Designing a minibinder against a UPF0122 protein

The target is MFMK1_002037, a UPF0122 protein from Bacillota; the sequence used may be just one domain of it. The site is a largely helical surface that mixes hydrophobic and charged side chains. All structures and binding outcomes here are computational predictions, not measurements, and only experiments could confirm them.

Target sequence: MLVKTTRMARLFDFYGELLTEKQQLMIELYYHHDLSLGEISDQLAVSRQAVHDNLRRTEKILQEYENKIKLISRYENITLEIIGLQNLLDEAVQDPHLKQRGKKMLDAVKEKLIP

Starting binder, a three-helix minibinder of 63 residues: SEKAAKKKFKEIVKEILDAMDDGDDDDKVTDEQFFALLALREYIPEAKGKKGLYERIIEKRNQ

Here is the predicted structure of the unmutated complex.
């Protein structure tokens, strides 16, 4: 259980639909509902070892999807570049009409990428 | 629909992984595939009417 909680949450949000329903349930119980391995074990009537092994396998599967597809990495890089362009407009462009126009274009791109 | 979006999401992922398994020169996810996956991902959470796990965890930490 060494994967950071926020990292696992992002992996789950991007790739969770590729998991089985059982895998999704265990992730939700552990990360959202903060149940211990013992509490999950009791609730699902499986051993603590089976819960631990399932969670660990699921984390590895999610990490492998990101390693190959890099959906999160690419999304984050694009977001950072958009922020960099916004900062550049604020600093380098003096014409208020060009600045506003550039900001509108970047906002439109951001809306297409981020809900 | 949510069901159709989930199916298409899985199909695109399968296409990407199949291309990698065929030993293609490490072809990266195309721009078209990337934007499709992002769009489909957004659709699925809203169709369910629930926040993603990351947002729920961050809200908990912020009290």
């Amino acid at each position: 259980m060494l994967v950071k909680t926020t990292r696992m949450a992002r992996l789950f949000d991007f790739y969770g639909e590729l998991l089985t329903e059982k895998q999704q349930l265990m992730i939700e119980l552990y990360y959202h509902h903060d149940l211990s391995l013992g509490e999950i074990s009791d609730q699902l009537a499986v051993s603590r070892q089976a819960v631990h092994d399932n969670l660990r396998r699921t984390e590895k599967i999610l990490q492998e999807y990101e390693n190959k597809i890099k959906l999160i990495s690419r999304y984050e890089n694009i977001t950072l570049e958009i922020i960099g362009l916004q900062n550049l407009l604020d600093e380098a462009v003096q014409d208020p009409h060009l600045k506003q126009r550039g900001k509108k274009m970047l906002d439109a791109v951001k809306e297409k990428l981020i809900p | 629909s949510e069901k159709a979006a989930k199916k298409k999401f899985k199909e695109i992922v399968k296409e990407i992984l199949d291309a990698m398994d065929d030993g293609d020169d490490d072809d990266k996810v195309t721009d078209e595939q990337f934007f499709a996956l992002l769009a489909l991902r957004e659709y699925i959470p809203e169709a369910k009417g629930k926040k993603g796990l990351y947002e729920r965890i961050i809200e908990k930490r912020n009290q």

The binder's first helix lies near target E17, L18 and I69, its second runs past target L71, Y75 and the C-terminus, and its third meets target A9, D13 and H32. Each round modifies the best design so far and is compared with it. Residues belong to the binder unless marked as the target's.

The first round makes L37->K and E42->T in the second helix, where L37 rests against target L71 and E42 against target P115. The pair is expected to hurt and is dropped. The binder shifts, T42 loses contact, and K37 lies against target I69, close to target R74. Trading a hydrophobic contact for neighboring positive charges is a plausible cause.

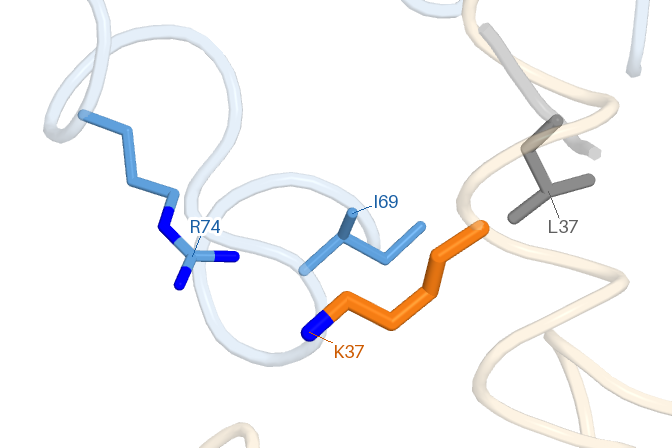
L37->K near target I69 and R74, with the old binder overlaid on the new pose, the old side chain gray, the new one orange and target residues blue. The close-ups each come from a single predicted structure, whose polar contacts are dashed; the text counts only contacts that most of the models share.

Round two combines L17->T, L37->Y and I44->K. The originals touch target Y65 and K68, target L71, and target E17, respectively. This is predicted to diminish binding, so the starting design stays. The pose moves, Y37 meets target I69, and T17 and K44 contribute little. The interface probably needs some of that lost aliphatic surface.

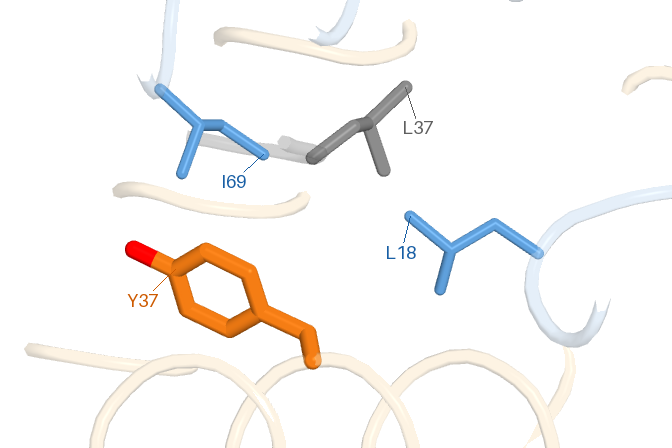
L37->Y with target L18 and I69, the old binder overlaid on the new pose.

Next come K6->Q and L38->I. K6 forms a salt bridge with target E17, and L38 contacts target L71 and Y75. Together they are expected to help, and both are kept. Q6 hydrogen-bonds to target E17, while I38 holds target Y75 and exchanges target L71 for F14. Isoleucine's branched shape may fit this aromatic patch better, though either change could be responsible.

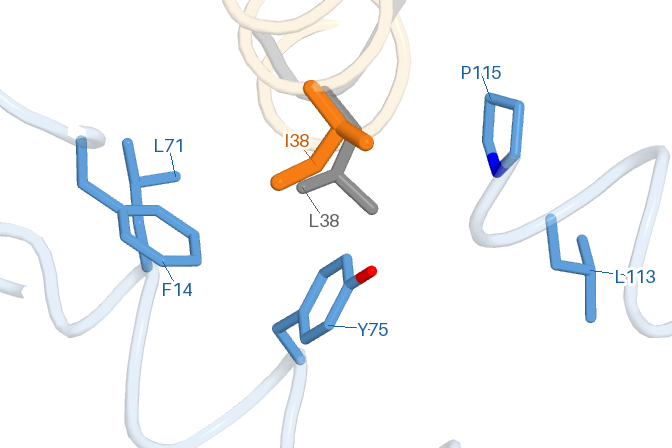
L38->I among target F14, L71, Y75, L113 and P115.

Round four tries R41->H, I44->N and I57->E, at residues touching target F14, E17 and Y31, respectively. The trio is predicted to diminish binding and is discarded. H41 still reaches target F14, but N44 disengages and E57 meets target T6 instead of Y31. Making hydrophobic contacts polar is the likely cost.

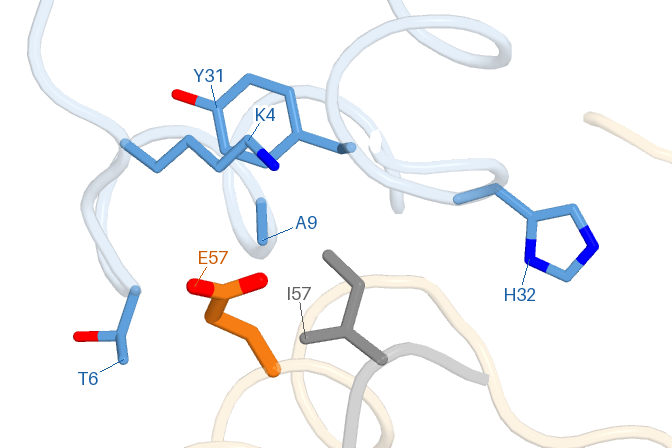
I57->E near target T6, A9, Y31 and H32.

In round five the changes are K28->A, E42->K and G52->S. K28 sits in a loop without a lasting contact, E42 touches target P115, and G52, in the other loop, grazes target D13. The set is predicted to boost binding and joins the best design so far. S52 hydrogen-bonds to target D13, K42 stays against target P115, and R41 gains a hydrogen bond to that proline's backbone. The added hydroxyl and a positive charge near the target's acidic C-terminus are both reasonable explanations.

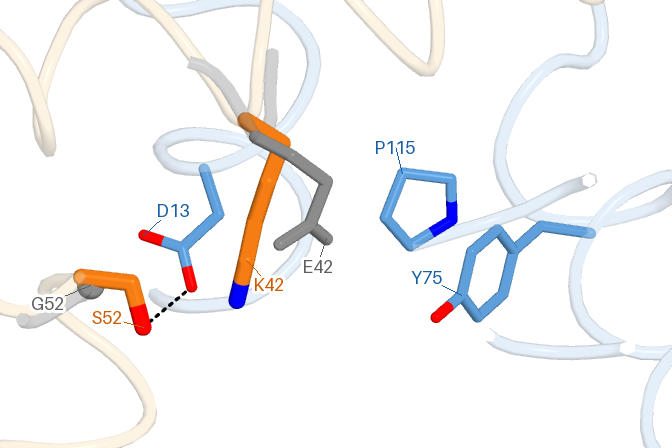
E42->K and G52->S with target D13, Y75 and P115.

Round six makes F9->L, L37->I and K42->Y. F9 lies across target E17 and L18, L37 against target L71, and K42 against target P115. These are expected to hurt badly and are rejected. Y42 gains a hydrogen bond to target Y75 and I37 retains its partner, but L9 loses target L18, and V13 and V29 leave target I69. Looser hydrophobic packing may outweigh the new bond.

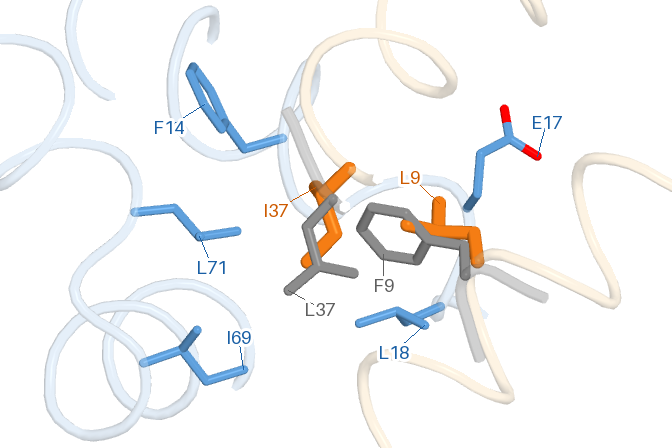
F9->L and L37->I with target F14, E17, L18, I69 and L71.

Round seven brings M20->L, F34->L and R41->F. M20 touches target K68, F34 nestles among target L71, R74, I78 and I114, and R41 contacts target F14 and the P115 backbone. The result is predicted to diminish binding sharply and is set aside. L20 keeps its contact, but L34 reaches only target R74, and F41, despite touching target D13, F14 and P115, has no side-chain hydrogen-bond donor. An underfilled pocket and the lost bond could both matter.

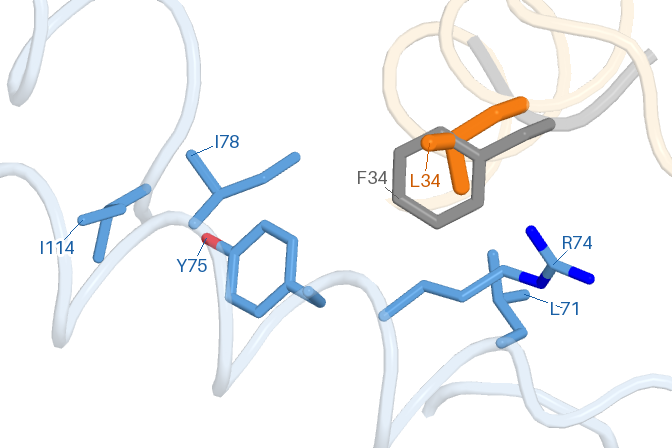
F34->L with target L71, R74, Y75, I78 and I114.

Round eight tests D26->E, L53->F and R56->M. D26 and R56 form salt bridges with target K70 and E28, respectively, while L53 sits against target A9, F12 and H32. The combination is expected to hurt considerably and is dropped. F53 extends to target I27, E28 and Y31, yet both salt bridges vanish, as does the S52 hydrogen bond. The extra bulk apparently fails to repay those polar losses.

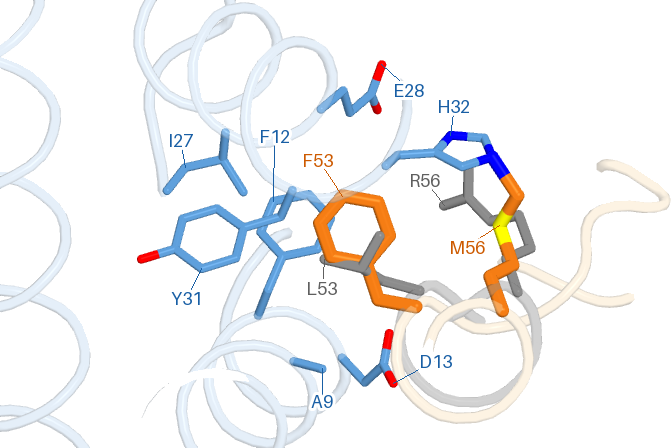
L53->F and R56->M with target F12, D13, E28, Y31 and H32.

Round nine introduces E2->L, M20->I and P45->I. Only M20 has a steady partner, target K68. This set is expected to help and is carried forward. I20 keeps that contact, L2 makes none, I45 brushes target D13, and F34 adds target Y75. The contacts explain little here, although removing a proline might steady the second helix.

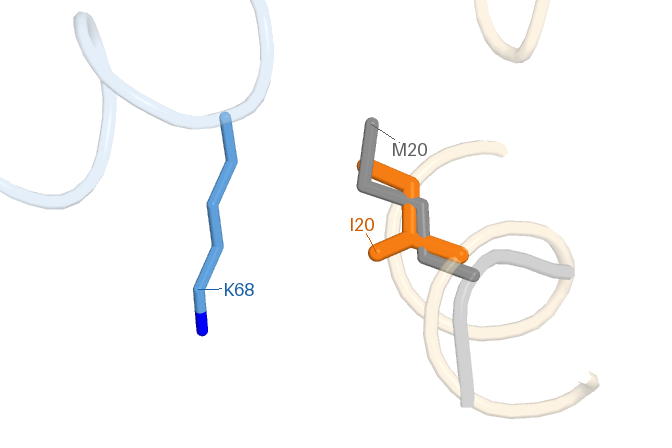
M20->I beside target K68.

Round ten makes F9->M, F34->M and R61->S. F9 covers target E17 and L18, F34 fills its pocket between target L71 and I114, and R61 skims target T5 and T6. They are predicted to diminish binding and are not kept. M9 loses target L18, M34 retains only target R74 and I78, and D31 loses its salt bridge to target R74. Flexible methionine seems a poor substitute for these rings.

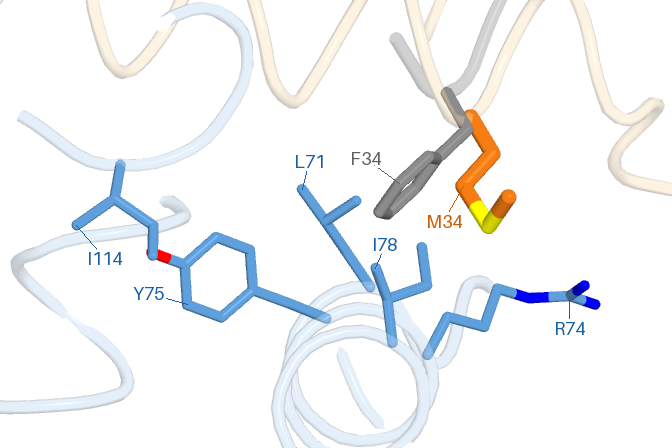
F34->M with target L71, R74, Y75, I78 and I114.

Then come K10->L and I38->T. K10 only grazes target E17 and L18, whereas I38 contacts target F14, Y75 and I114. The pair is expected to hurt and is discarded. L10 settles against target L18, but T38 gives up target F14 while picking up target P115. Threonine is branched like isoleucine, but is probably too small and polar here.

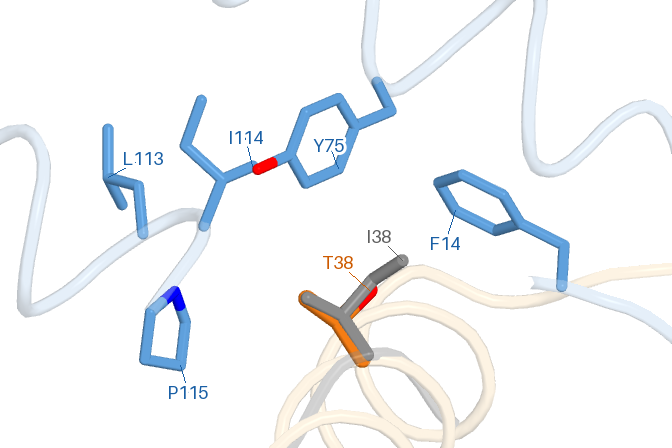
I38->T with target F14, Y75, L113, I114 and P115.

Round twelve pairs F35->I with I44->S, at residues touching target L113 and E17, respectively. This is predicted to diminish binding, leaving the best design so far in place. Neither replacement keeps hold of the target, and I38 slips off target F14 and I114. Shorter side chains presumably cannot span these gaps.

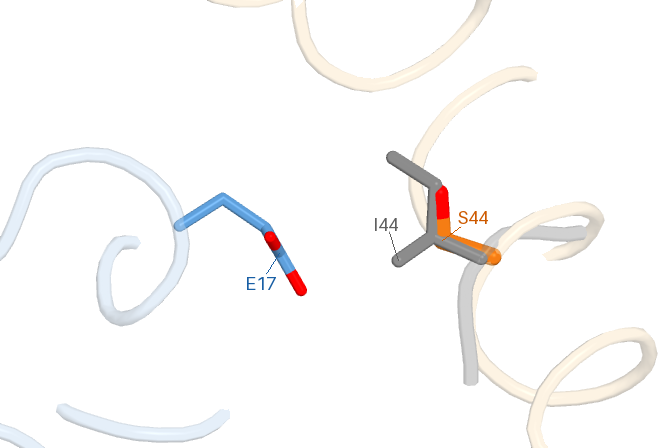
I44->S near target E17.

Round thirteen tries F34->W, R41->H and S52->N. F34 occupies its pocket, R41 touches target F14 and now bonds to the target D13 backbone, and S52 hydrogen-bonds to that aspartate. The trio is expected to hurt severely and is rejected. H41 preserves the backbone bond, but N52 loses serine's bond, and both W34 and I38 lose target I114. Tryptophan may crowd the pocket, though its share of the damage is unclear.

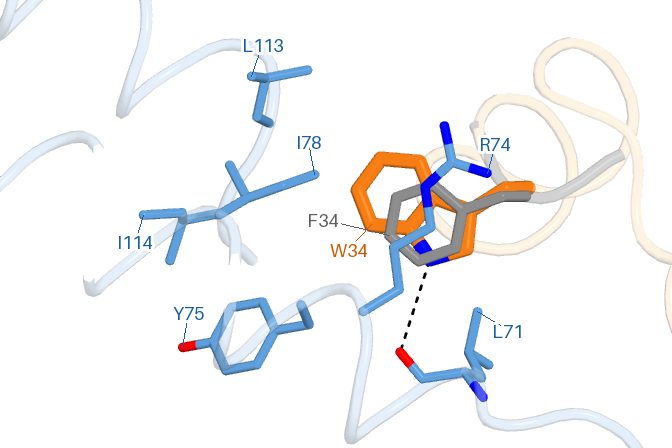
F34->W with target L71, R74, Y75, I78 and I114.

Round fourteen makes A39->V, R41->Q and Y54->E. A39 has no stable contact, R41 meets target D13 and F14, and Y54 lies against target T6, A9 and R10 while its backbone bonds to target D13. These are predicted to diminish binding greatly and are dropped. V39 stays unengaged, Q41 loses target F14, and E54 loses all of tyrosine's contacts. An acid near target D13, replacing a broad ring, is the likeliest problem.

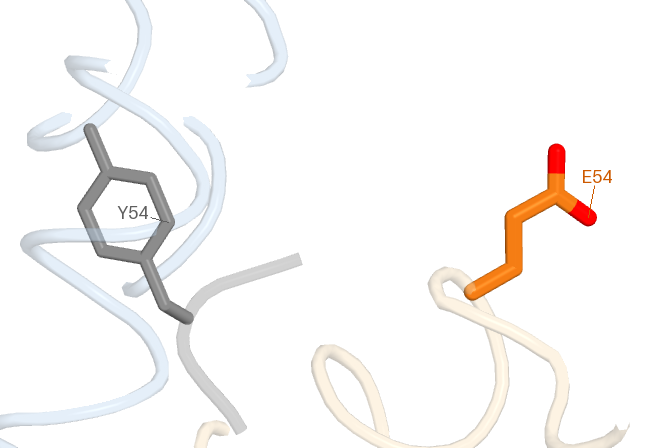
Y54->E, with the old binder overlaid on the new pose and no target residue near enough to draw.

Round fifteen combines F34->Y, I45->D and K50->M. F34 is in its pocket, I45 brushes target D13, and K50 forms a salt bridge with target E28. The set is expected to hurt and is not retained. Y34 loses target Y75 and I114, D45 makes no contact, and M50 forfeits the bridge. The hydroxyl may suit the pocket poorly, and the other changes make the binder more negative beside target acids.

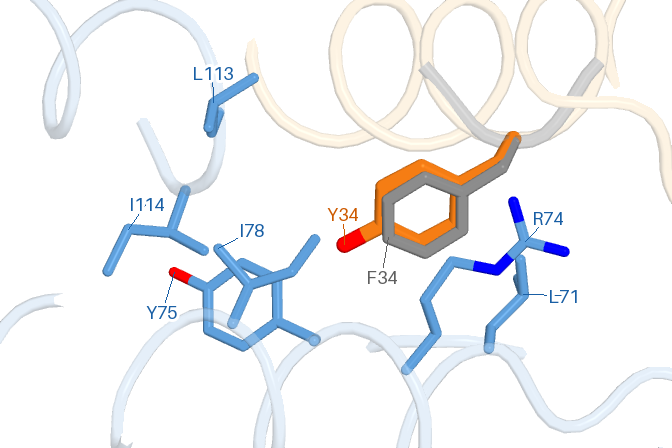
F34->Y with target L71, R74, Y75, I78 and I114.

In round sixteen the changes are F9->H, V29->R and I57->N. F9 touches target E17 and L18, V29 target I69, and I57 target T5 and Y31. Together they are predicted to diminish binding markedly and are discarded. H9 keeps only target L18, and N57 hardly engages. R29 gains hydrogen bonds involving target K68 and R74 but sits near target K70, so repulsion may compound the lost hydrophobic packing.

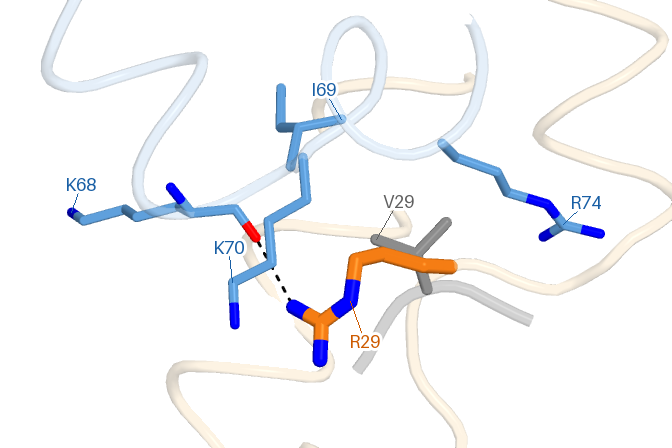
V29->R with target K68, I69, K70 and R74.

Round seventeen pairs F9->W with F34->L, replacing the ring over target E17 and L18 and the ring in the pocket by target Y75. This is expected to hurt and is set aside. W9 spreads onto target F14 and Y15, while L34 again reaches only target R74, and the D31 salt bridge breaks. The broader contact probably cannot offset the underfilled pocket.

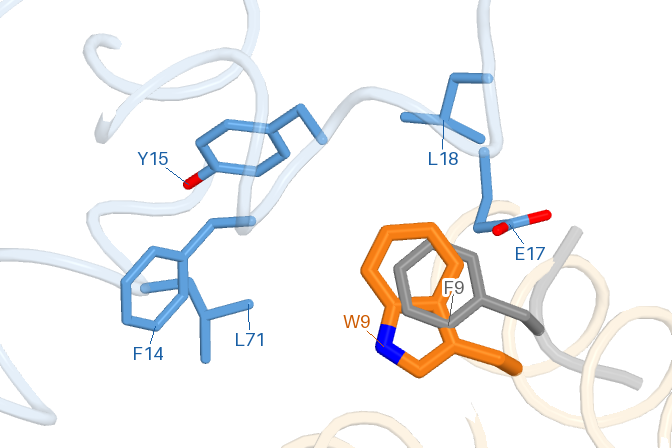
F9->W with target F14, Y15, E17, L18 and L71.

Round eighteen makes I20->S, K42->R and R61->L. I20 touches target K68, K42 contacts target P115 and by now forms a salt bridge with target E111, and R61 skims target T5 and T6. The set is predicted to diminish binding and is dropped. R42 keeps lysine's contacts and adds a bond to the target E111 backbone, and L61 meets target L2. S20, however, disengages, making it the most obvious suspect.

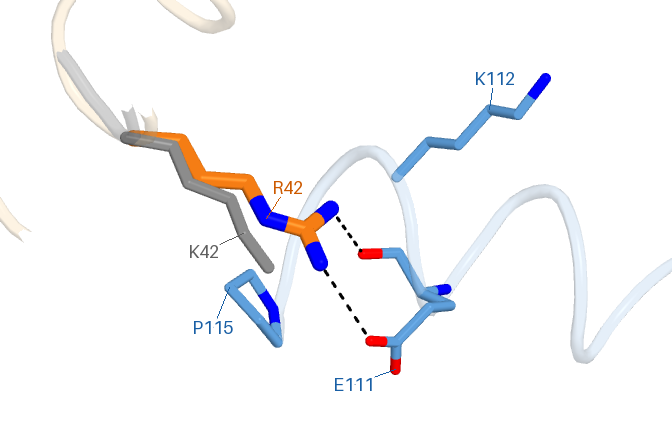
K42->R with target E111, K112 and P115.

The overall best is the round nine design, which carries E2->L, K6->Q, M20->I, K28->A, L38->I, E42->K, P45->I and G52->S. It is predicted to bind far better than the start, with a confidently modelled interface.

Final binder: SLKAAQKKFKEIVKEILDAIDDGDDDDAVTDEQFFALIALRKYIIEAKGKKSLYERIIEKRNQ

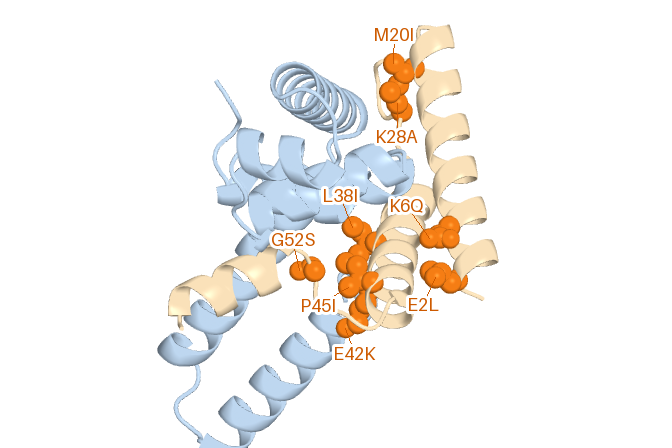
The final complex, with the target pale blue, the binder pale orange and the side chains that differ from the start as orange spheres.

Because changes always came in groups, the preferences at single positions are inferences. The predictions favor a hydrophobic second helix, with F34 among target L71, R74, Y75, I78 and I114, flanked by F35, L37 and I38, and with I44 against target E17. Elsewhere they favor F9 over target L18, nonpolar L17, I20 and V29 around target K68 and I69, and L53, Y54 and I57 around target A9 and Y31.

For the polar contacts, the predictions favor donors and positive charges facing the target's acids: Q6 and K48 at target E17, R41 and S52 at target D13, K50 and R56 at target E28, K42 at target E111, and K60 at target D34. Conversely, D31 complements target R74. The predictions argue against replacing the phenylalanines at 9 and 34, shrinking hydrophobic contacts or making them polar, and placing positive charges beside target K70 or R74. A bigger side chain that touches more of the target does not by itself promise a better predicted design.